The binder, an antibody Fv, covered a surface of an Fe-S oxidoreductase from the TACK group where helices met neighbouring loops, exposing isoleucine, leucine and phenylalanine side chains among charged ones.

Target: MVRGFKYPVDVRFKCVRCALCCRDTASKVRRILLLPEEVGRLSRITGLKPEEFAEPVDGPYPYTHELKKVDGGCIFLRGNECTIYPFRPLVCRFYPFTLRVRGDEYVFEYTDECPGIGRGQVLGRRFYEELFKMFQKWKRLREGW

Starting design: VH: QVQLQESGPGLVKPSETLSLTCTVSGFSVSPGFLHWVRQAPGKGLEWLGVILGDGDTRYNTPFTSRLTISVDTSKNQFSLKLSSVTAADTAVYYCARNGAGFFIHWGQGTLVTVSS VL: EIVLTQSPDFQSVTPKEKVTITCRASQSVGSSLHWYQQKPDQSPKLLIKHASTLQSGIPSRFSGSGSGTDFTLTINSLEAEDAATYYCQQSSDYPITFGQGTKLEIK

The two are predicted to dock like this:
């Protein structure tokens, strides 16, 4: 089992609340995939039934739903404010980062699409450790928990 | 079942502070999903504001200097303070739950009268 | 701020007739417009969400249409219990705003 991760040591990132990751663009259709526990949690915090904010999807496993969109943007977006920010789905917490397998390790990568890249302080190992913990939880779900 | 219940003094003197509490059962109070709305007698609905999940507030423009909204998650309570009230602040005050842009659950409302 | 203007302010209507209420936004709200019914001494009740989606438990005689700046609430065959005040509300941006209301009475 791969146990370690590498990360870029020079990357600055700070969310600038531009909502680019929450909206369709000319070149991308956004899909915000939801885990079953995330569907339940969002339903509890918003007071909505799952069908009022999410659509069922045929995977990829372990995802079961995706967030609905209104006018090409996430249903929970108000102006450029994410109304569920403290409760964001895993996919939203990871953006703009992704995790790739390289040999016996995981490697963090990022997209320059996000205008928050290059902003704020240089990210230290603790930032990536928190993302990696979320990934490990997701991996346990996928492996048949 | 989900219930929202407003409580507080029904009579407030001019220049004083109106203070209301929304007590919630059937769900846990979280920032960003409970709003205050009011309605003066015979008039329309007026949104007052919300406290967001990051701790920022959004208040309707006329109230930015007088309004304070707070959440106490340990007591499952959502509160409103409106300072320096006048007769124009006489209204029924509602707390209301908004999860995706629309208000799905409303309290029964409480009338607050501002009078000497 | 986005101003919502309803029309008419007041309408007296015969039972079983079709009623149309309009809501015009001062700038585009996309589909982020919602409709409420309020009877005397009651809290507002959600009818239509996101311009055209009927809320669960609301009779099918209610429908909504429109996008952008011009929206319509329709009651296809008015019943006596539909006498109430109706409000539109936008959620495109803060501050959240309501229309001034449309009062329906039964002739």
């Amino acid at each position: 089992m791969v146990r370690g991760f590498k990360y870029p040591v020079d990357v600055r990132f700070k969310c600038v609340r531009c909502a680019l990751c929450c909206r369709d663009t000319a070149s991308k259709v956004r899909r915000i995939l939801l885990l079953p526990e995330e569907v339940g949690r969002l339903s509890r915090i918003t007071g909505l039934k799952p069908e009022e904010f999410a659509e069922p999807v045929d995977g990829p496993y372990p995802y079961t739903h995706e967030l609905k969109k209104v006018d090409g943007g996430c249903i929970f977006l108000r102006g450029n404010e994410c109304t569920i920010y403290p409760f964001r789905p895993l996919v939203c917490r990871f953006y703009p980062f992704t995790l790739r397998v390289r040999g016996d390790e995981y490697v963090f990568e990022y997209t320059d699409e996000c205008p928050g890249i290059g902003r704020g302080q240089v990210l230290g190992r603790r930032f990536y450790e928190e993302l990696f913990k979320m990934f490990q939880k997701w991996k346990r779900l996928r492996e048949g928990w | 079942q989900v219930q929202l219940q407003e409580s507080g003094p029904g009579l407030v003197k001019p220049s004083e502070t109106l203070s209301l509490t929304c007590t919630v059962s059937g769900f846990s109070v979280s920032p960003g999903f409970l709003h205050w709305v009011r309605q003066a007698p015979g008039k329309g609905l007026e949104w007052l504001g919300v406290i967001l999940g990051d701790g920022d507030t959004r208040y309707n423009t006329p109230f930015t200097s007088r309004l304070t909204i707070s959440v106490d998650t340990s007591k499952n309570q959502f509160s409103l303070k409106l300072s320096s009230v006048t007769a124009a602040d006489t209204a029924v005050y509602y707390c209301a739950r908004n999860g995706a842009g629309f208000f799905i659950h409303w309290g029964q409302g409480t009338l607050v009268t501002v009078s000497s | 701020e986005i101003v919502l203007t309803q029309s008419p302010d007041f309408q007296s209507v015969t039972p079983k007739e079709k009623v149309t209420i309009t809501c015009r936004a001062s700038q585009s709200v996309g589909s982020s417009l919602h409709w409420y019914q309020q009877k005397p001494d009651q809290s507002p009740k959600l009818l239509i969400k996101h311009a055209s989606t009927l809320q669960s438990g609301i009779p099918s005689r209610f429908s909504g249409s429109g996008s952008g700046t011009d929206f319509t609430l329709t009651i296809n065959s008015l019943e006596a219990e539909d006498a109430a005040t109706y409000y539109c509300q936008q959620s495109s941006d803060y501050p959240i705003t309501f229309g001034q209301g449309t009062k329906l009475e039964i002739k």

Numbering runs sequentially along each chain; binder residues are marked heavy or light, and unmarked residues are the target's. At the start, heavy F33, heavy A100 and heavy F102 lay against hydrophobic residues, while heavy D54, heavy R58 and light K49 formed salt bridges with R17, E81 and E52, respectively. All structures were computed, and every effect came from comparing predicted interfaces rather than from measurement. Each variant was built on, and compared with, the best design so far, termed the baseline.

Heavy P31E replaced a CDR-H1 proline that had no stable contact with the target. The prediction was a far worse binder. The variant could not be placed reliably on the target, so no contacts explained the loss; the proline's rigidity may have helped position the loop as it then stood.

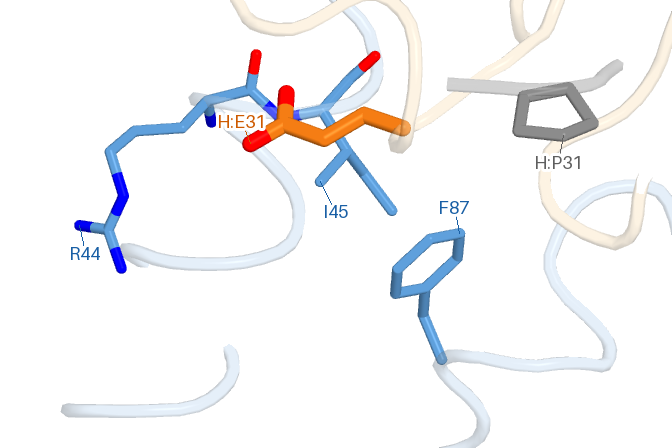
Heavy P31E is overlaid on the baseline pose near R44, I45 and F87, with the old side chain gray, the new one orange and target residues blue. Here and below, any dashes link polar atoms that lie close in one sampled model; the text goes by what most predictions agree on, which may be fewer bonds.

Heavy F33W enlarged the CDR-H1 ring that rested on I45, T46, T83, I84 and F87. Against the baseline, it lost heavily on predicted binding. No dependable complex emerged, suggesting that this closely surrounded site lacked room for an indole.

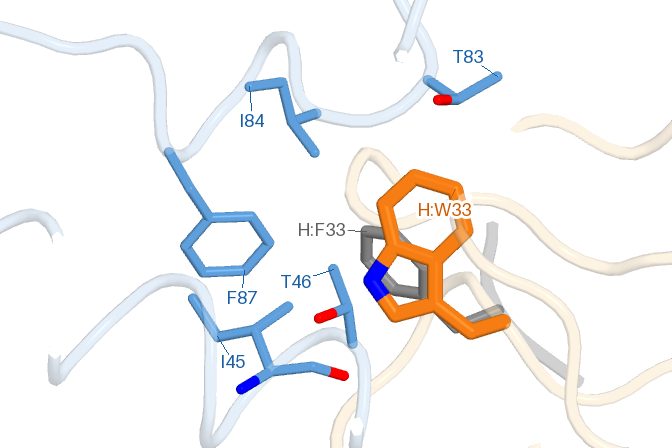
Heavy F33W is shown with I45, T46, T83, I84 and F87.

Heavy G53V + heavy H105E altered a CDR-H2 glycine that grazed P86 and a CDR-H3 histidine that grazed G47. Bearing both, the binder was expected to bind much less strongly. Its placement was uncertain, and the effects of added bulk and added negative charge could not be separated.

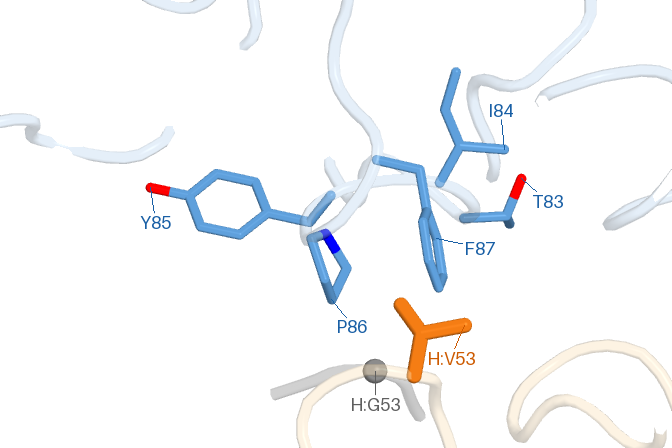
Heavy G53V is shown with T83, I84, Y85, P86 and F87.

Heavy G101A added a methyl group to a CDR-H3 residue in marginal contact with R78. The computed result was a far worse binder, with no well-defined binding mode. The loop may have needed a backbone conformation or a close approach that only glycine readily allows.

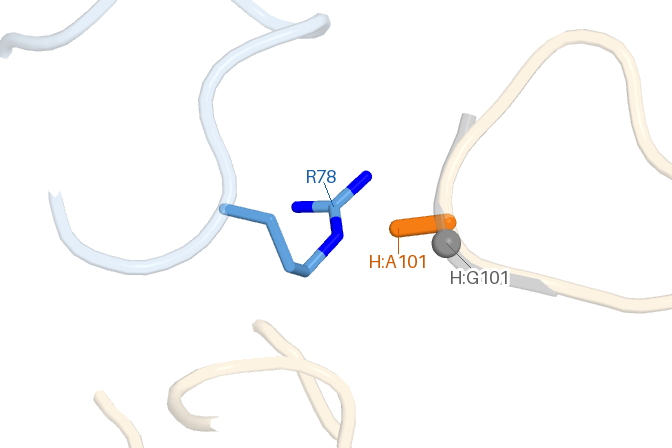
Heavy G101A is overlaid on the baseline pose beside R78.

Heavy A100Q put a longer, polar side chain where a CDR-H3 alanine sat against I75 and F76. In modelled binding it fell far behind the baseline. No reliable pose was obtained; a hydrophobic site suited to a methyl group probably could not accommodate an amide.

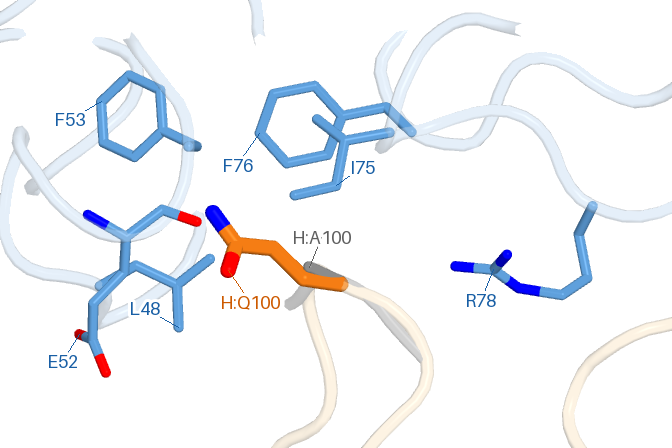
Heavy A100Q is overlaid on the baseline pose among L48, E52, F53, I75, F76 and R78.

Heavy G53F placed an aromatic ring at the CDR-H2 glycine bordering P86. With this mutation, the binder was predicted to bind much more weakly, and its orientation was unresolved. Together with the earlier valine variant, this suggested little tolerance for bulk here.

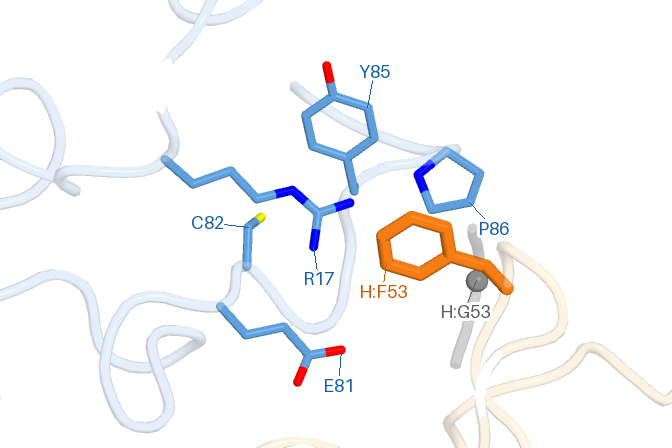
Heavy G53F is shown with R17, E81, C82, Y85 and P86.

Light H50W enlarged a CDR-L2 ring that lay against V70. The prediction was a far better binder, which became the baseline. The tryptophan kept V70 and also reached I75, although heavy A100 lost contact with I75 and heavy F33 with T83. The broader, less polar ring probably covered these two aliphatic side chains more effectively.

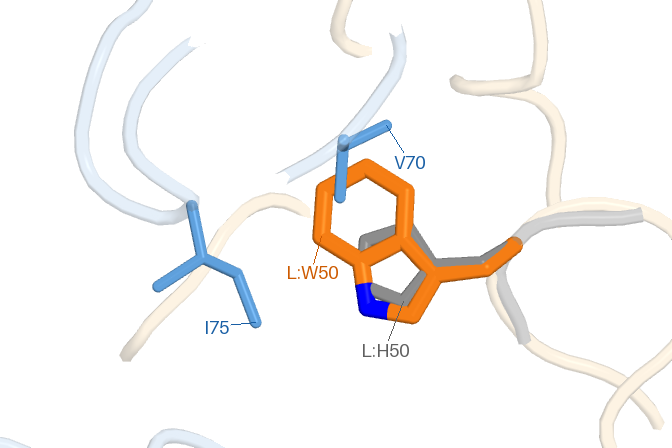
Light H50W is shown with V70 and I75.

Light Y94D replaced the CDR-L3 tyrosine that leaned on R78 and E81. Against the new baseline, it lost by a wide margin in computed binding. The complex could not be modelled with confidence. Aspartate presumably gave up the ring's packing surface while bringing a like charge close to E81.

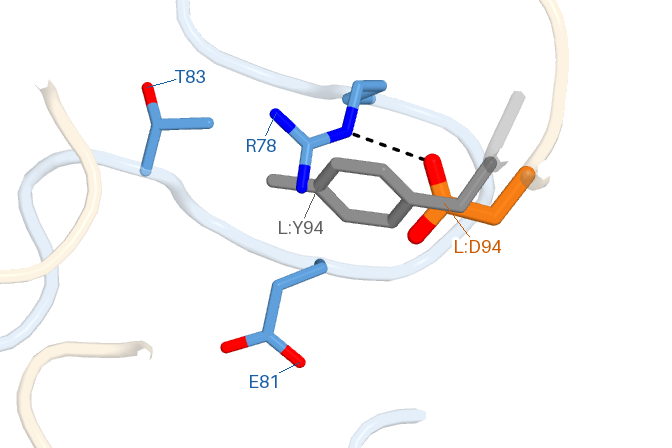
Light Y94D is shown with R78, E81 and T83.

Heavy N98E introduced an acid at a CDR-H3 position that only brushed R78. Carrying it, the binder was expected to bind more strongly, and the mutation joined light W50 in the baseline. The glutamate formed a salt bridge with R78, while light D93 lost contact with G79. Its added reach and negative charge likely made it a good partner for the arginine.

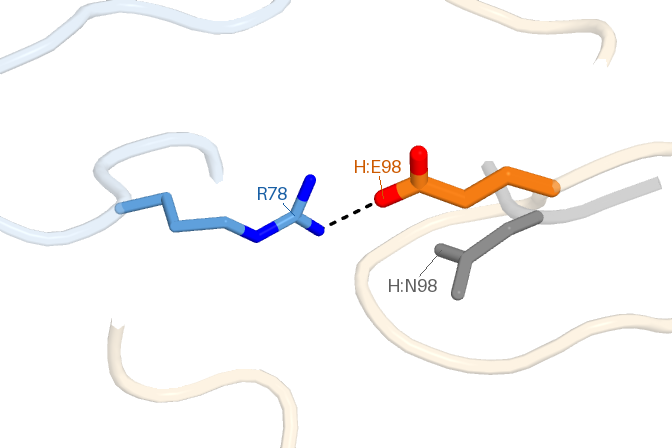
Heavy N98E is shown with R78.

Light S31N changed the CDR-L1 serine that made a backbone hydrogen bond to D71. The modelled outcome was a worse binder. The asparagine lacked that bond and merely skimmed V70; elsewhere, heavy D54 met P86, light D93 regained G79, and heavy I104 left L48. The new contacts apparently did not repay the losses.

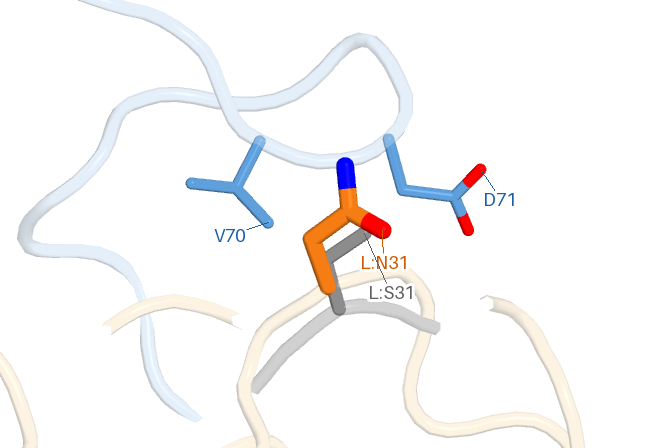
Light S31N is shown with V70 and D71.

Heavy G101E put an acid in place of the CDR-H3 glycine at the edge of R78. It trailed the baseline by far in predicted binding and yielded no trustworthy pose. Since alanine had also fared badly, the likelier problem was the loss of glycine itself, whatever attraction the arginine offered.

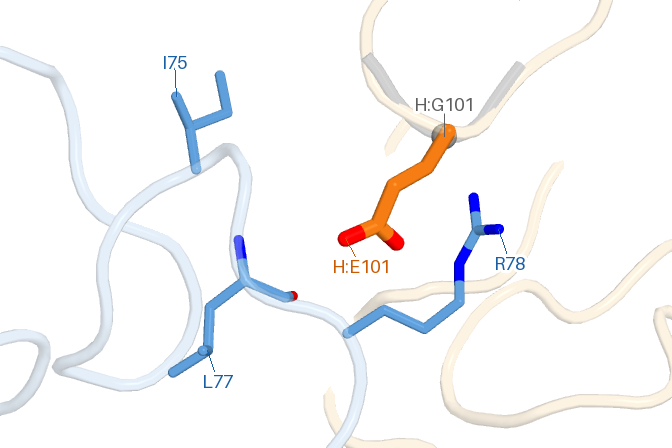
Heavy G101E is shown with I75, L77 and R78.

Heavy E98Q exchanged the glutamate paired with R78 for a neutral amide of similar size. So modified, the binder was computed to bind less strongly. The glutamine still hydrogen-bonded to R78, which implied that the charge contributed beyond hydrogen bonding alone.

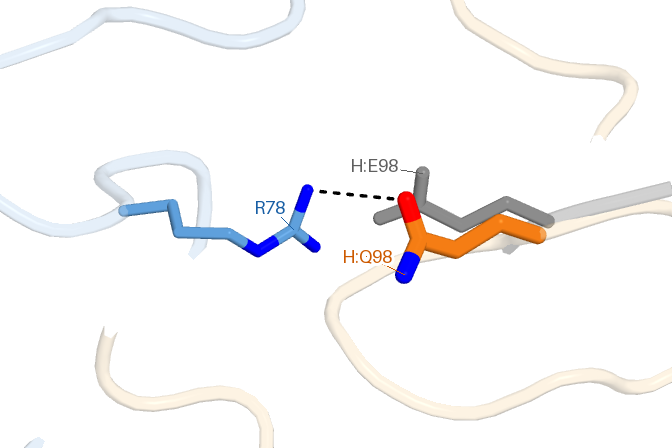
Heavy E98Q is shown with R78.

Heavy E98G removed the same salt-bridging side chain altogether. The prediction was a far worse binder. Glycine made no lasting target contact, heavy A100 lost I75 and F76, and heavy I104 lost G47, although heavy A100 gained a backbone hydrogen bond to R78 and heavy D54 reached P86. A more flexible CDR-H3 may explain why this cost more than glutamine did.

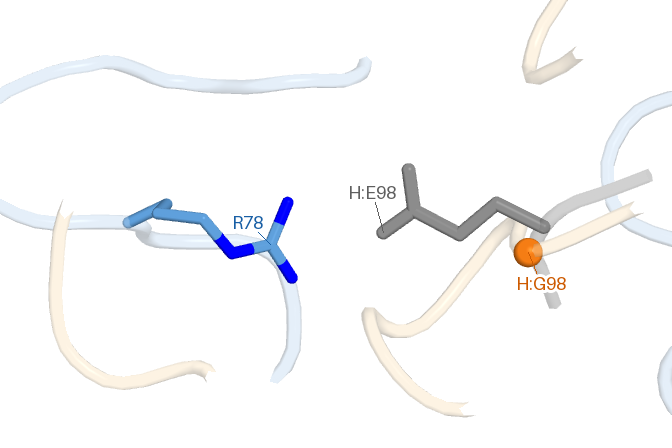
Heavy E98G is shown with R78.

Heavy E98D + light S31P shortened the acid facing R78 and replaced the serine bonded to D71. Against the baseline, the pair lost heavily on expected binding. Aspartate preserved the salt bridge, whereas proline settled against V70 without the D71 bond; heavy I104 lost G47 and L48, and light D93 regained G79. Proline's lack of a backbone NH offered a plausible cause, but the shorter acid could also have contributed.

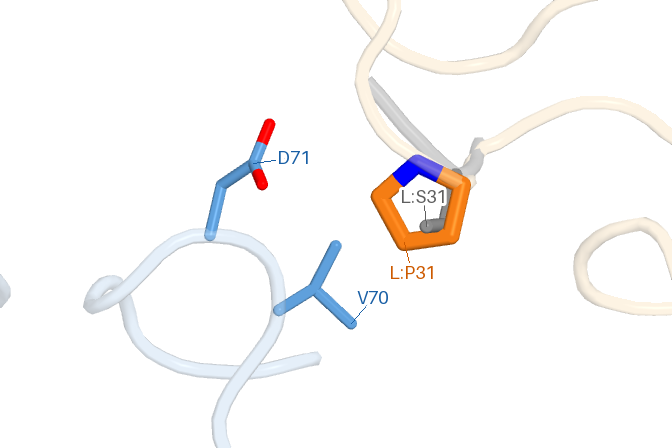
Light S31P is shown with V70 and D71.

Heavy P31E + heavy F33I changed both the CDR-H1 proline, by then lightly touching F87, and the phenylalanine lying on I45, T46, I84 and F87. Bearing the pair, the binder was predicted to bind more strongly, and both mutations were kept. The glutamate formed salt bridges with R41 and R44 and contacted I45, while the isoleucine retained only I45. Heavy L52 and heavy D54 gained contact with P86, and heavy I104 lost G47 and L48. Because heavy P31E alone had been strongly unfavorable, the smaller neighbour may have let the loop shift toward the arginines. However, heavy F33I was never tested alone and the baseline had changed in between, so neither mutation could be credited separately.

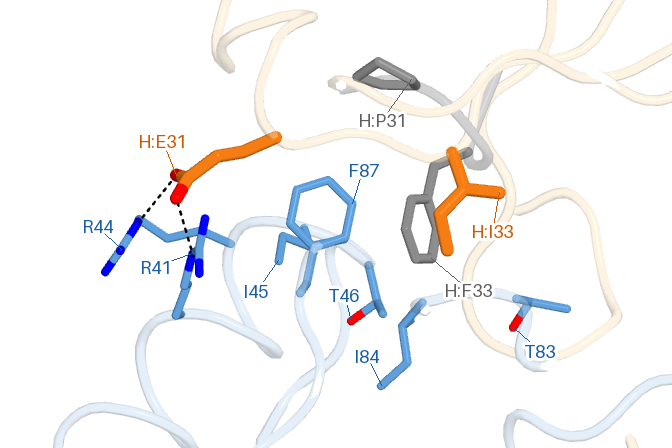
Heavy P31E + heavy F33I is shown with R41, R44, I45, T46, T83, I84 and F87.

The best design overall carried heavy P31E + heavy F33I + heavy N98E + light H50W. Its interface was modelled with confidence, and its predicted binding was far better than that of the start.

Final design: VH: QVQLQESGPGLVKPSETLSLTCTVSGFSVSEGILHWVRQAPGKGLEWLGVILGDGDTRYNTPFTSRLTISVDTSKNQFSLKLSSVTAADTAVYYCAREGAGFFIHWGQGTLVTVSS VL: EIVLTQSPDFQSVTPKEKVTITCRASQSVGSSLHWYQQKPDQSPKLLIKWASTLQSGIPSRFSGSGSGTDFTLTINSLEAEDAATYYCQQSSDYPITFGQGTKLEIK

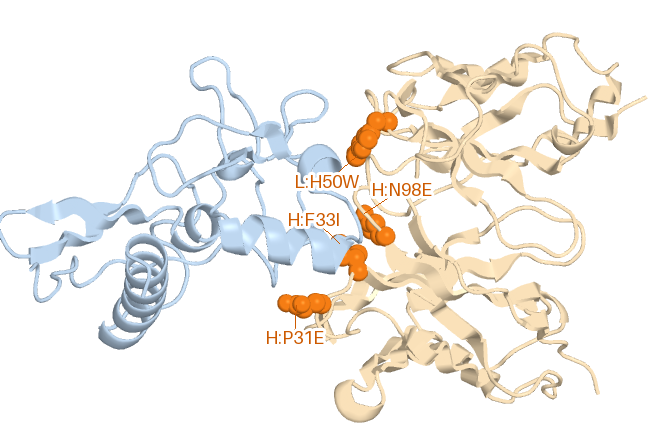
The whole final complex is shown with the target pale blue, the binder pale orange and side chains that differ from the start as orange spheres.

Taken together, the predictions favored a binder that met the target's arginines with acids and its hydrophobic residues with side chains of fitting size. The best-isolated preferences were tryptophan at light 50, spanning V70 and I75, and glutamate at heavy 98, paired with R78. Glutamate at heavy 31, facing R41 and R44, was favored only in the design that also had isoleucine at heavy 33. The models further favored keeping alanine at heavy 100 against I75 and F76, tyrosine at light 94 against R78 and E81, and serine at light 31 bonded to D71. Salt bridges from heavy R58 to E81 and light K49 to E52, and the contact of heavy F102 with L48, were present at both start and finish but went untested. The predictions argued against replacing the glycines at heavy 53 and heavy 101, enlarging heavy 33 or heavy 100, removing the charge at heavy 98, and adding an acid merely because R78 lay nearby.